# Substitutions in a minibinder for calglandulin

The target is calglandulin from *Oxyuranus scutellatus scutellatus*.

Target sequence: MAATLTPEQITEYKGIFEMFDEEGNGLVKTDDLESLMSLIGINPTKRDLANMAKDVDKDKKGTFNCDGFLVLMGIYHEKSKNQDEELRAAFKVFDKEHKGYIEWDTLKYVLMNAGEPLNEHEAELMMKEADKDGDGTIDYEEFVAMMTGESFKLTQ

Starting minibinder: GYDPNSPMDRRAGGIIQELYKKNMFNRDVRRVNRELLRDIAGKPKAERQRIIRAYRDRMPPALREAMAALLEWLLRR

Backbone model:
């Protein structure tokens, strides 16, 4: 479980846990889990939050420790792999020739015309971040990294 | 490219858009968190509360909802 978190992630999550450890006794109130998740930038559904609280505080003591929190974050990141697989499958739908990239114009059009569309400005901002090389194509790894790759940092 | 008459293309496009919007929203939450924590650092409680309320009043409703528990926690500190 802990092996799924990088050392940098562990350091960040410990720092966040310590902010909520008000008494300095290694425990955070389970009622503060939602606030802790929000600080990380995770916005779970009410159902997901209830399940997370149950997992981290199985004995219903009203608190959880840092090791329990790190296990929870490892599980969260494992579930994010499934989202990465969906994203990969979707990318392959548009990379029909299996080139490992799609054209900028193709992705822009998808964003502006699928589901609940982005406006042109929003699509341009996404493409600016995704197309770091400025070559008019988005390779698969750049796309996945853009969609999933930013780490949370409270400090510089 | 994208074929709007293809159900497969529409579904894949929807997945891409949904995941992108979710991730960008979460990035916005993290950015506002960093800015807020920076602005209240080292301030007396009354000044921290004034700043936190100003952030809450200015942020878009979706962001306010997502951060409501955190803002309430910060106001109590």
């Amino acid at each position: 479980m802990a092996a799924t978190l990088t050392p940098e992630q562990i350091t960040e999550y410990k720092g966040i846990f310590e902010m909520f450890d008000e008494e300095g006794n290694g425990l955070v109130k389970t009622d503060d889990l939602e606030s802790l998740m929000s600080l990380i930038g995770i916005n779970p559904t009410k159902r997901d939050l209830a399940n997370m609280a149950k997992d981290v505080d199985k004995d219903k003591k009203g608190t959880f420790n840092c090791d329990g929190f790190l296990v929870l974050m490892g599980i969260y990141h494992e579930k994010s792999k499934n989202q990465d697989e969906e994203l990969r499958a979707a990318f392959k739908v548009f990379d029909k020739e299996h080139k490992g990239y799609i054209e900028w114009d193709t992705l822009k059009y998808v964003l502006m015309n699928a589901g609940e569309p982005l406006n042109e400005h929003e699509a341009e901002l996404m493409m600016k971040e995704a197309d770091k090389d400025g070559d008019g194509t988005i390779d698969y790894e750049e796309f996945v990294a853009m969609m999933t790759g930013e780490s949370f940092k409270l400090t510089q | 490219g994208y074929d709007p008459n293809s159900p497969m293309d529409r579904r894949a496009g929807g997945i891409i858009q949904e995941l992108y919007k979710k991730n960008m929203f979460n990035r916005d939450v993290r950015r506002v968190n960093r800015e807020l924590l920076r602005d209240i650092a080292g301030k007396p409680k009354a000044e921290r509360q004034r700043i936190i309320r100003a952030y809450r009043d200015r942020m878009p409703p979706a962001l306010r909802e997502a951060m409501a528990a955190l803002l309430e926690w910060l106001l109590r500190r």

Every structure and binding effect described here is predicted by computation rather than measured.

## N33V

Binder N33 hydrogen-bonds to the backbone of target S38 and L39 and rests against L39. With valine here, predicted affinity is essentially unchanged, and the starting design is kept. V33 gives up the hydrogen bonds but touches target L39 and F152, so nonpolar contact may offset the loss.

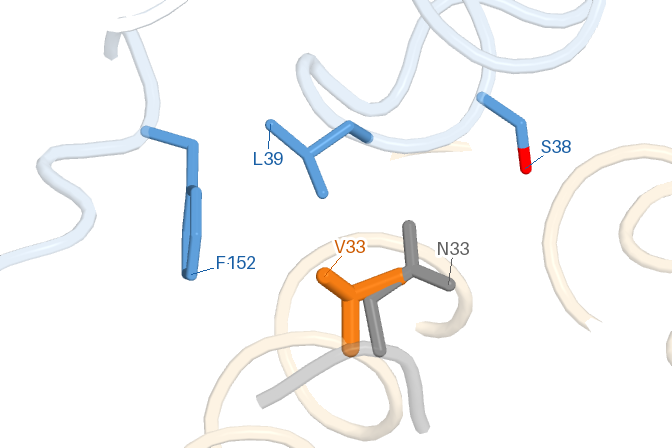
N33V beside target S38, L39 and F152, with the old side chain gray, the new one orange and target residues blue. Dashes in these pictures mark polar contacts in a single prediction; a bond that most other predictions lack is treated as absent in the text.

## Y20F + N33I

Binder Y20 lies against target L118, M126 and M147, while binder N33 bonds to the target backbone. The variant ranks lower and is dropped. F20 loses target M147, and I33 retains only nonpolar contact with target L39. Since the similar valine is tolerated at position 33, removing the tyrosine hydroxyl is the likelier cause, though neither substitution is tested alone.

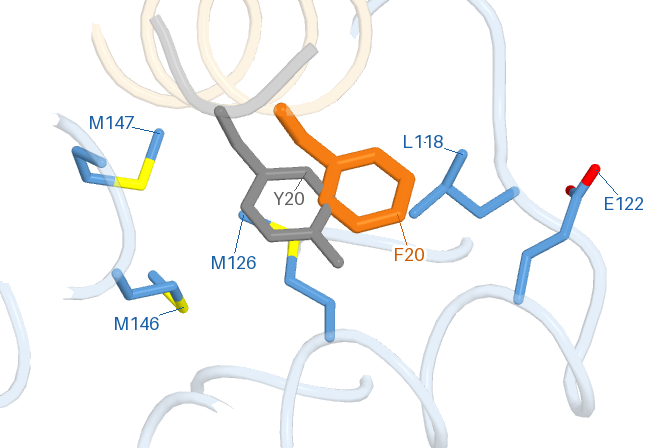
Y20F among target L118, M126 and M147.

## I16Y + L19N

Binder I16 contacts target L87, A90 and F94, and binder L19 meets target Q83 and L87. The pair is predicted to weaken binding and is not kept. Y16 shifts toward target F91, L107, V110, L111 and F143, while N19 hydrogen-bonds to target Q83. Placing polar groups against these largely hydrophobic surfaces may cost more than the new contacts repay.

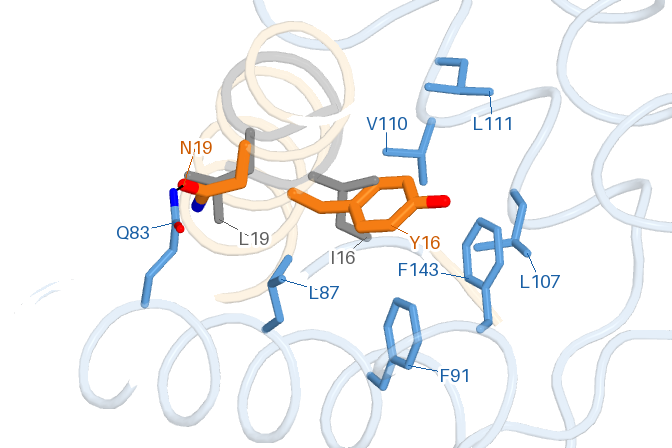
I16Y + L19N with target Q83, L87, F91, L107 and F143.

## I16W + N23L + W73L

Binder I16 occupies a hydrophobic patch, and N23 bonds to the backbone of target M147. On the binder's third helix, W73 touches target M19, F20 and S35 and hydrogen-bonds to E22 and D32. Predicted affinity decreases sharply, and the variant is discarded.

W16 reaches target F91, I102, L107 and F143, but L23 and L73 make no hydrogen bonds, and binder Q17 loses its bond to target L111. Crowding at position 16 and the lost polar contacts could both contribute.

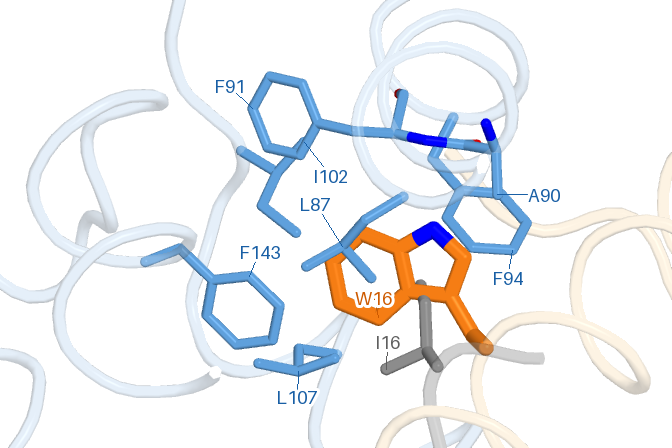
I16W surrounded by target L87, F91, F94, I102 and F143.

## E18R + F25I

Binder E18 has no lasting contact with the target, and F25 only grazes target N43. The variant ranks slightly higher and becomes the best design so far. R18 and I25 are just as peripheral as the residues they replace, so the contacts do not explain the gain.

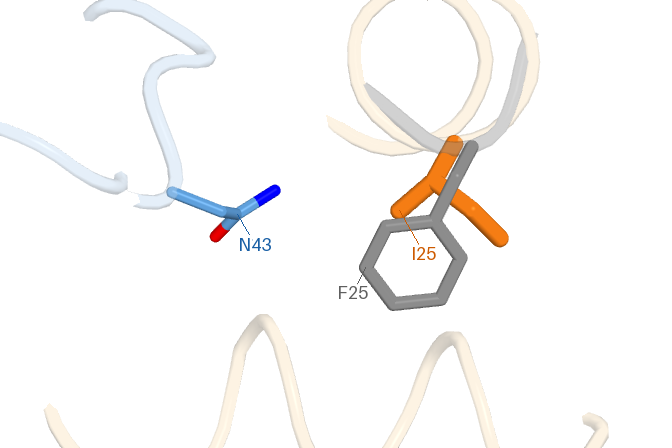
F25I near target N43.

## Y20K + K22N + W73Y

Binder Y20 touches target L118, M126 and M147, K22 hydrogen-bonds to target Q83, and W73 covers target M19, F20 and S35. By the model, this variant is less likely to bind, and it is set aside.

K20 keeps the tyrosine's neighbors, N22 loses hold of the target, and Y73 preserves a bond to target E22 but no longer reaches M19. A charge among hydrophobic residues and a smaller ring are both plausible costs.

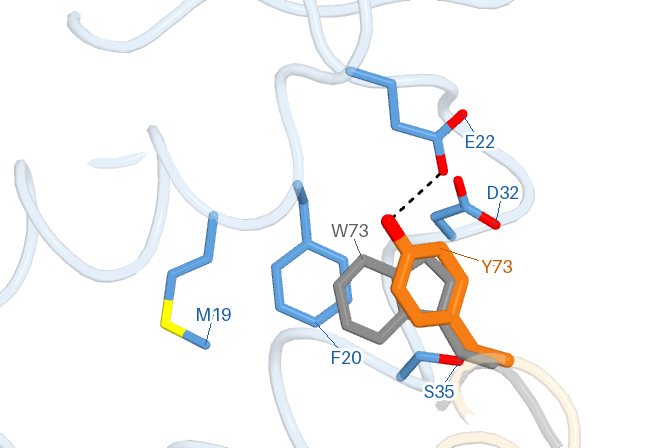
W73Y with target M19, F20, E22, D32 and S35.

## D9F + N33W

Binder D9 touches target F94 and forms a salt bridge with K96, while binder N33 bonds to the target backbone. The ranking barely moves, and neither substitution is kept. F9 meets target V93, F94, K96 and V110, and W33 meets target M19 and L39. The added nonpolar contact may roughly balance the lost polar interactions.

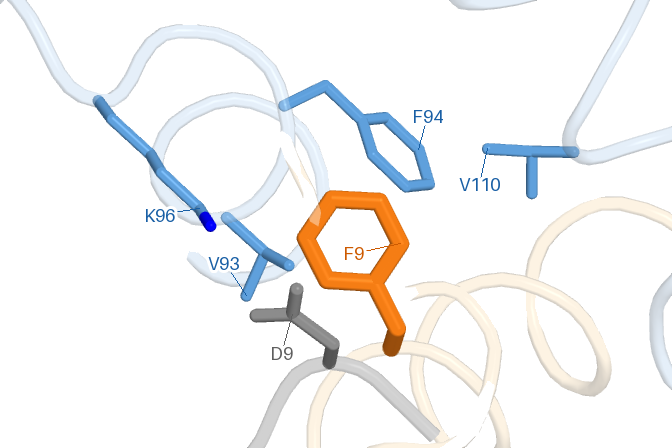
D9F beside target V93, F94, K96 and V110.

## K21R

Binder K21 forms a salt bridge with target E116 and hydrogen-bonds to its backbone. Arginine is predicted to strengthen binding slightly and is carried forward. R21 bonds to the backbone of target E116 and P117 and leans against L118. Its broad guanidinium group probably spans neighboring carbonyls in this loop more easily than lysine's amine does.

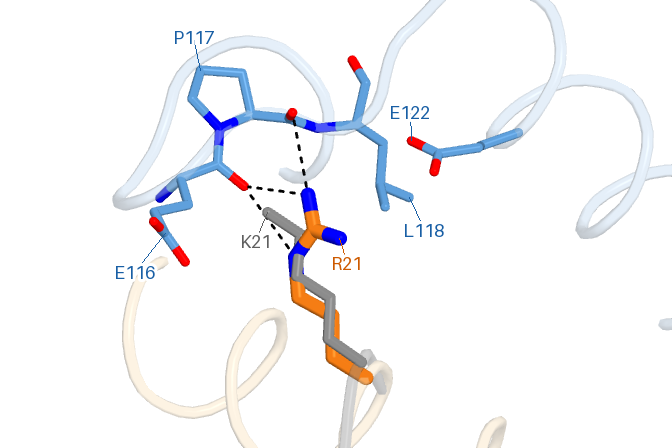
K21R with target E116, P117, L118 and E122.

## D9Y + W73T

Binder D9 pairs with target K96, and W73 covers target M19, F20 and S35 while bonding to E22. Predicted affinity decreases, so the best design so far stands. Y9 hydrogen-bonds to target K96 and touches V93 and F94, whereas T73 reaches only target S35. An aromatic residue at position 9 is tolerated in D9F + N33W, which points tentatively to the missing tryptophan.

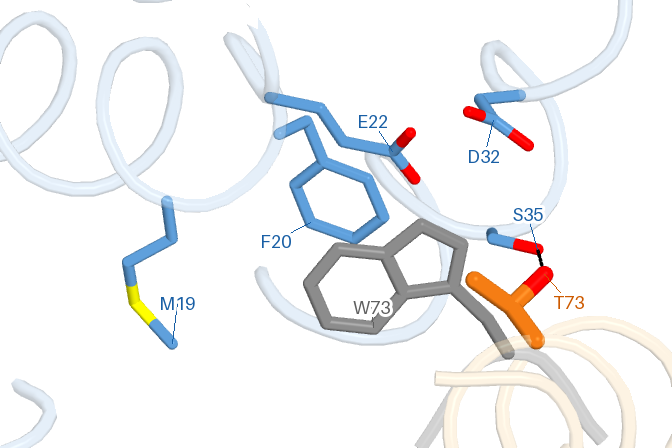
W73T near target M19, F20, E22 and S35.

## D9F + R21M + R76Y

Binder D9 and R76 form salt bridges with target K96 and D32, respectively, and binder R21 bonds to the backbone of target E116 and P117. The combination is predicted to be damaging and is dropped.

F9 spreads from target F94 toward Y109 and A114, M21 turns to target M126, and Y76 finds no steady partner. The lost salt bridges and backbone bonds probably matter, but their shares cannot be separated.

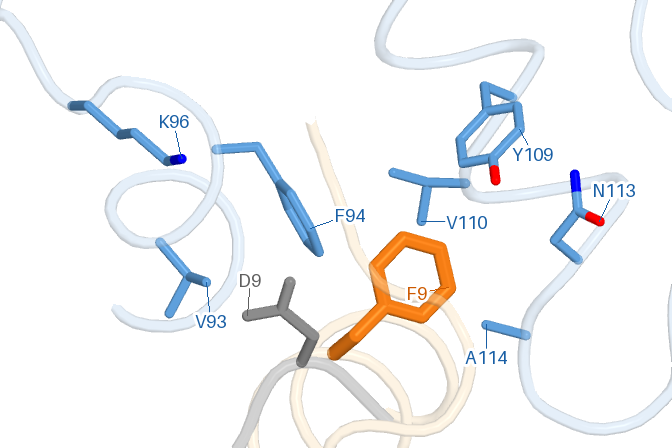
D9F with target F94, K96, Y109, V110 and A114.

## L19R + N23Y

In the best design so far, L19 touches target L87 and N23 touches target M147. The pair is predicted to be tolerated, with no clear gain, and is not adopted. R19 adds a salt bridge to target D84, and Y23 extends over target M146, M147 and E150. Binder K22 loses its bond to target Q83, which may help cancel these additions.

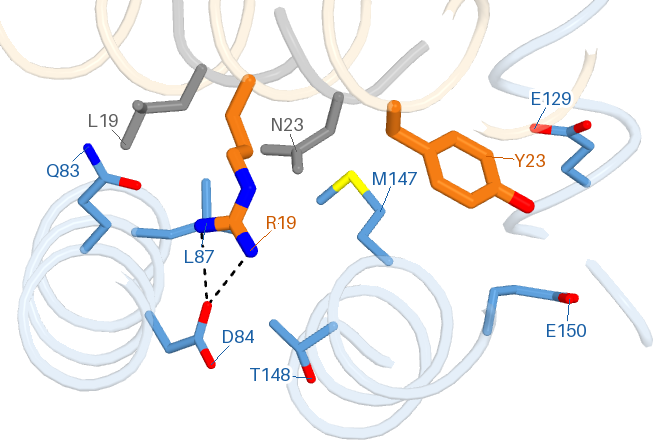
L19R + N23Y with target D84, L87, M147 and E150.

## L19R + N23Y + N26E

The same pair, facing target L87 and M147, now accompanies a substitution at binder N26, which touches target G41 and hydrogen-bonds to N43. Predicted affinity increases, and all three substitutions are carried forward.

R19 again pairs with target D84, and Y23 covers target M146 and M147. E26 lies along target G41, I42 and N43 and bonds to the N43 backbone. Comparison with the previous variant credits N26E, at least in this background, perhaps because its longer side chain fits the loop better and its carboxylate is a good hydrogen-bond acceptor.

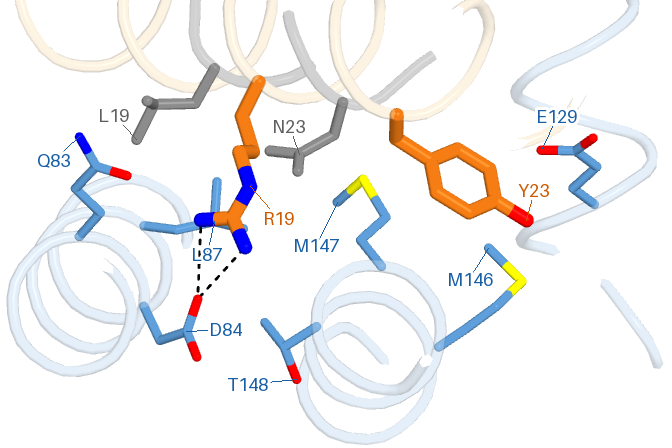
L19R + N23Y with target D84, L87, M146 and M147.

## Q17A + M67N + L75A

Binder Q17 hydrogen-bonds to the backbone of target L111, A114 and E116. Binder M67 only brushes target S38, and binder L75 has no persistent target contact. The variant ranks far lower and is discarded.

A17 retains only contact with target L118, while binder N67 and A75 remain peripheral. Losing the glutamine's bonds is the likeliest cause, although the other substitutions could disturb the binder's own fold.

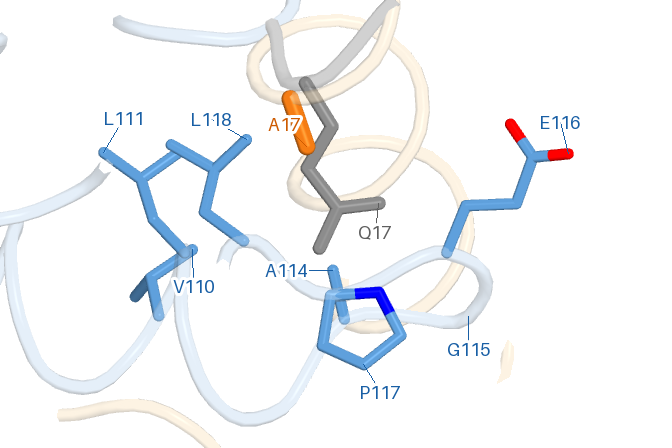
Q17A beside target L111, A114, E116 and L118.

## I15K

Binder I15 rests against target E86, L87 and A90. Predicted affinity stays about level, and isoleucine is retained. K15 keeps those neighbors and forms a salt bridge with target E86, but binder R19 loses its bridge to target D84. One charge pair may simply replace another.

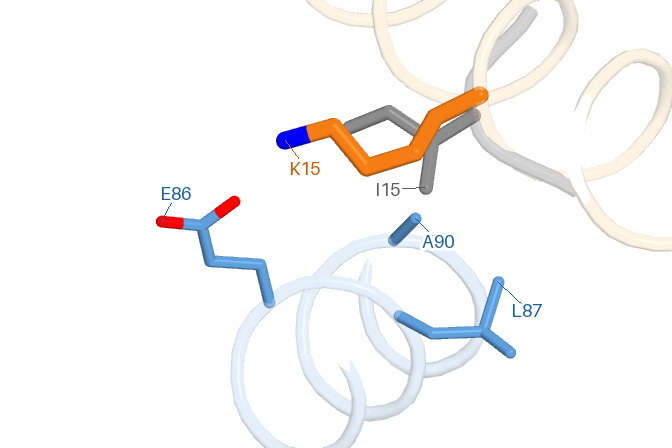
I15K with target E86, L87 and A90.

## M8E + A69S

Binder M8 touches target V93, while A69 touches target E34 and bonds through its own backbone to target S35. The variant ranks about the same and is not kept. E8 still meets target V93, and S69 adds a hydrogen bond to target E34, which may be worth little in competition with water.

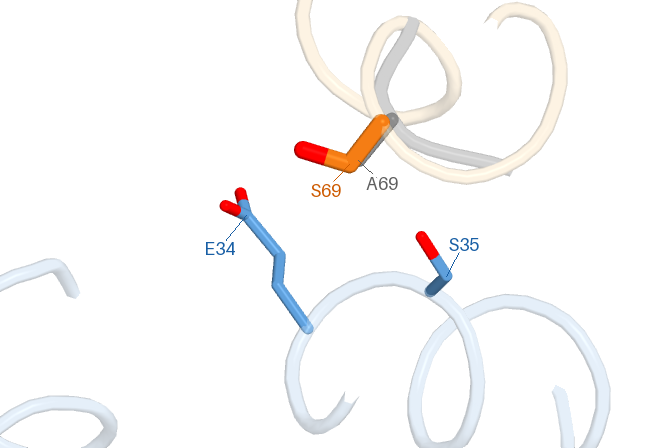
A69S beside target E34 and S35.

## R30Y + N33M

Binder R30 lies against target G41, and N33 bonds to the backbone of target S38 and L39. The pair is predicted to weaken binding greatly and is rejected. Y30 leaves target G41 for K153 and L154, and M33 touches target L39 without hydrogen bonding. Other variants lose the N33 bonds with no net penalty, so suspicion falls mainly on R30Y, though it is not isolated.

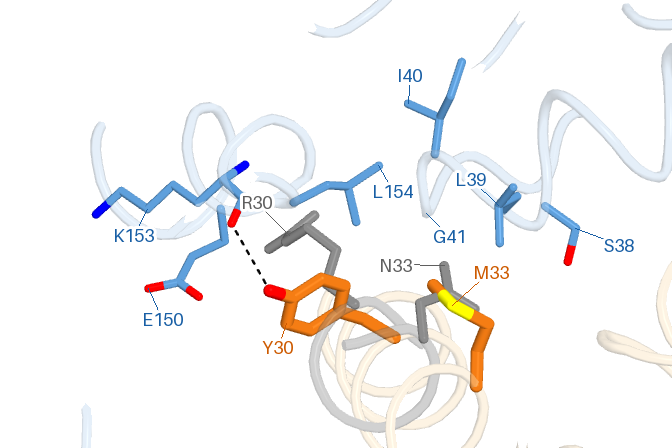
R30Y + N33M with target S38, L39, G41, K153 and L154.

## E18R + L19R + K21R + N23Y + F25I + N26E

The best design overall carries these six substitutions. It ranks far higher than the start, and its interface is predicted with confidence.

Final sequence: GYDPNSPMDRRAGGIIQRRYRKYMIERDVRRVNRELLRDIAGKPKAERQRIIRAYRDRMPPALREAMAALLEWLLRR

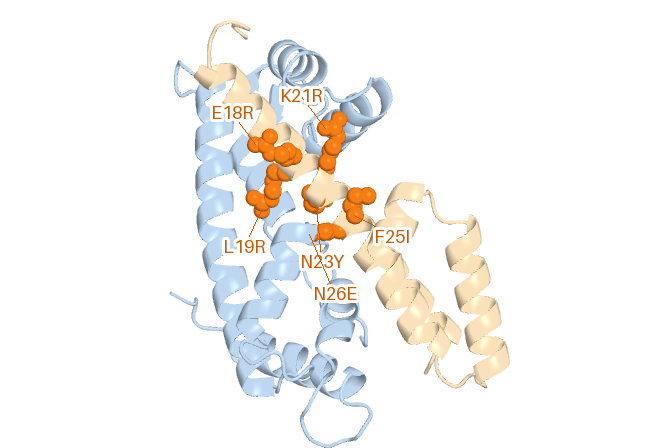
The final complex, with the target pale blue, the binder pale orange and the substituted side chains as orange spheres.

## What the predictions favor against calglandulin

On the binder's first helix, the predictions favor a medium-sized aliphatic residue, I16, against target L87, F91 and F94, and a tyrosine, Y20, against target M126 and M147. They also favor long polar side chains that reach the target backbone: Q17 and R21 around target E116, and E26 at target N43. Binder R30 appears worth keeping beside target G41, as does the large ring of binder W73 over target M19 and F20.

Binder positions 8, 15, 19, 23, 33 and 69 accept some substitutions with little predicted change. The predictions argue against bulky aromatics at binder positions 16 and 30, shorter side chains at 17 and 73, replacing Y20, and stripping the charges from R21 and R76. These cautions are inferred from combined substitutions, so no single residue's share is certain.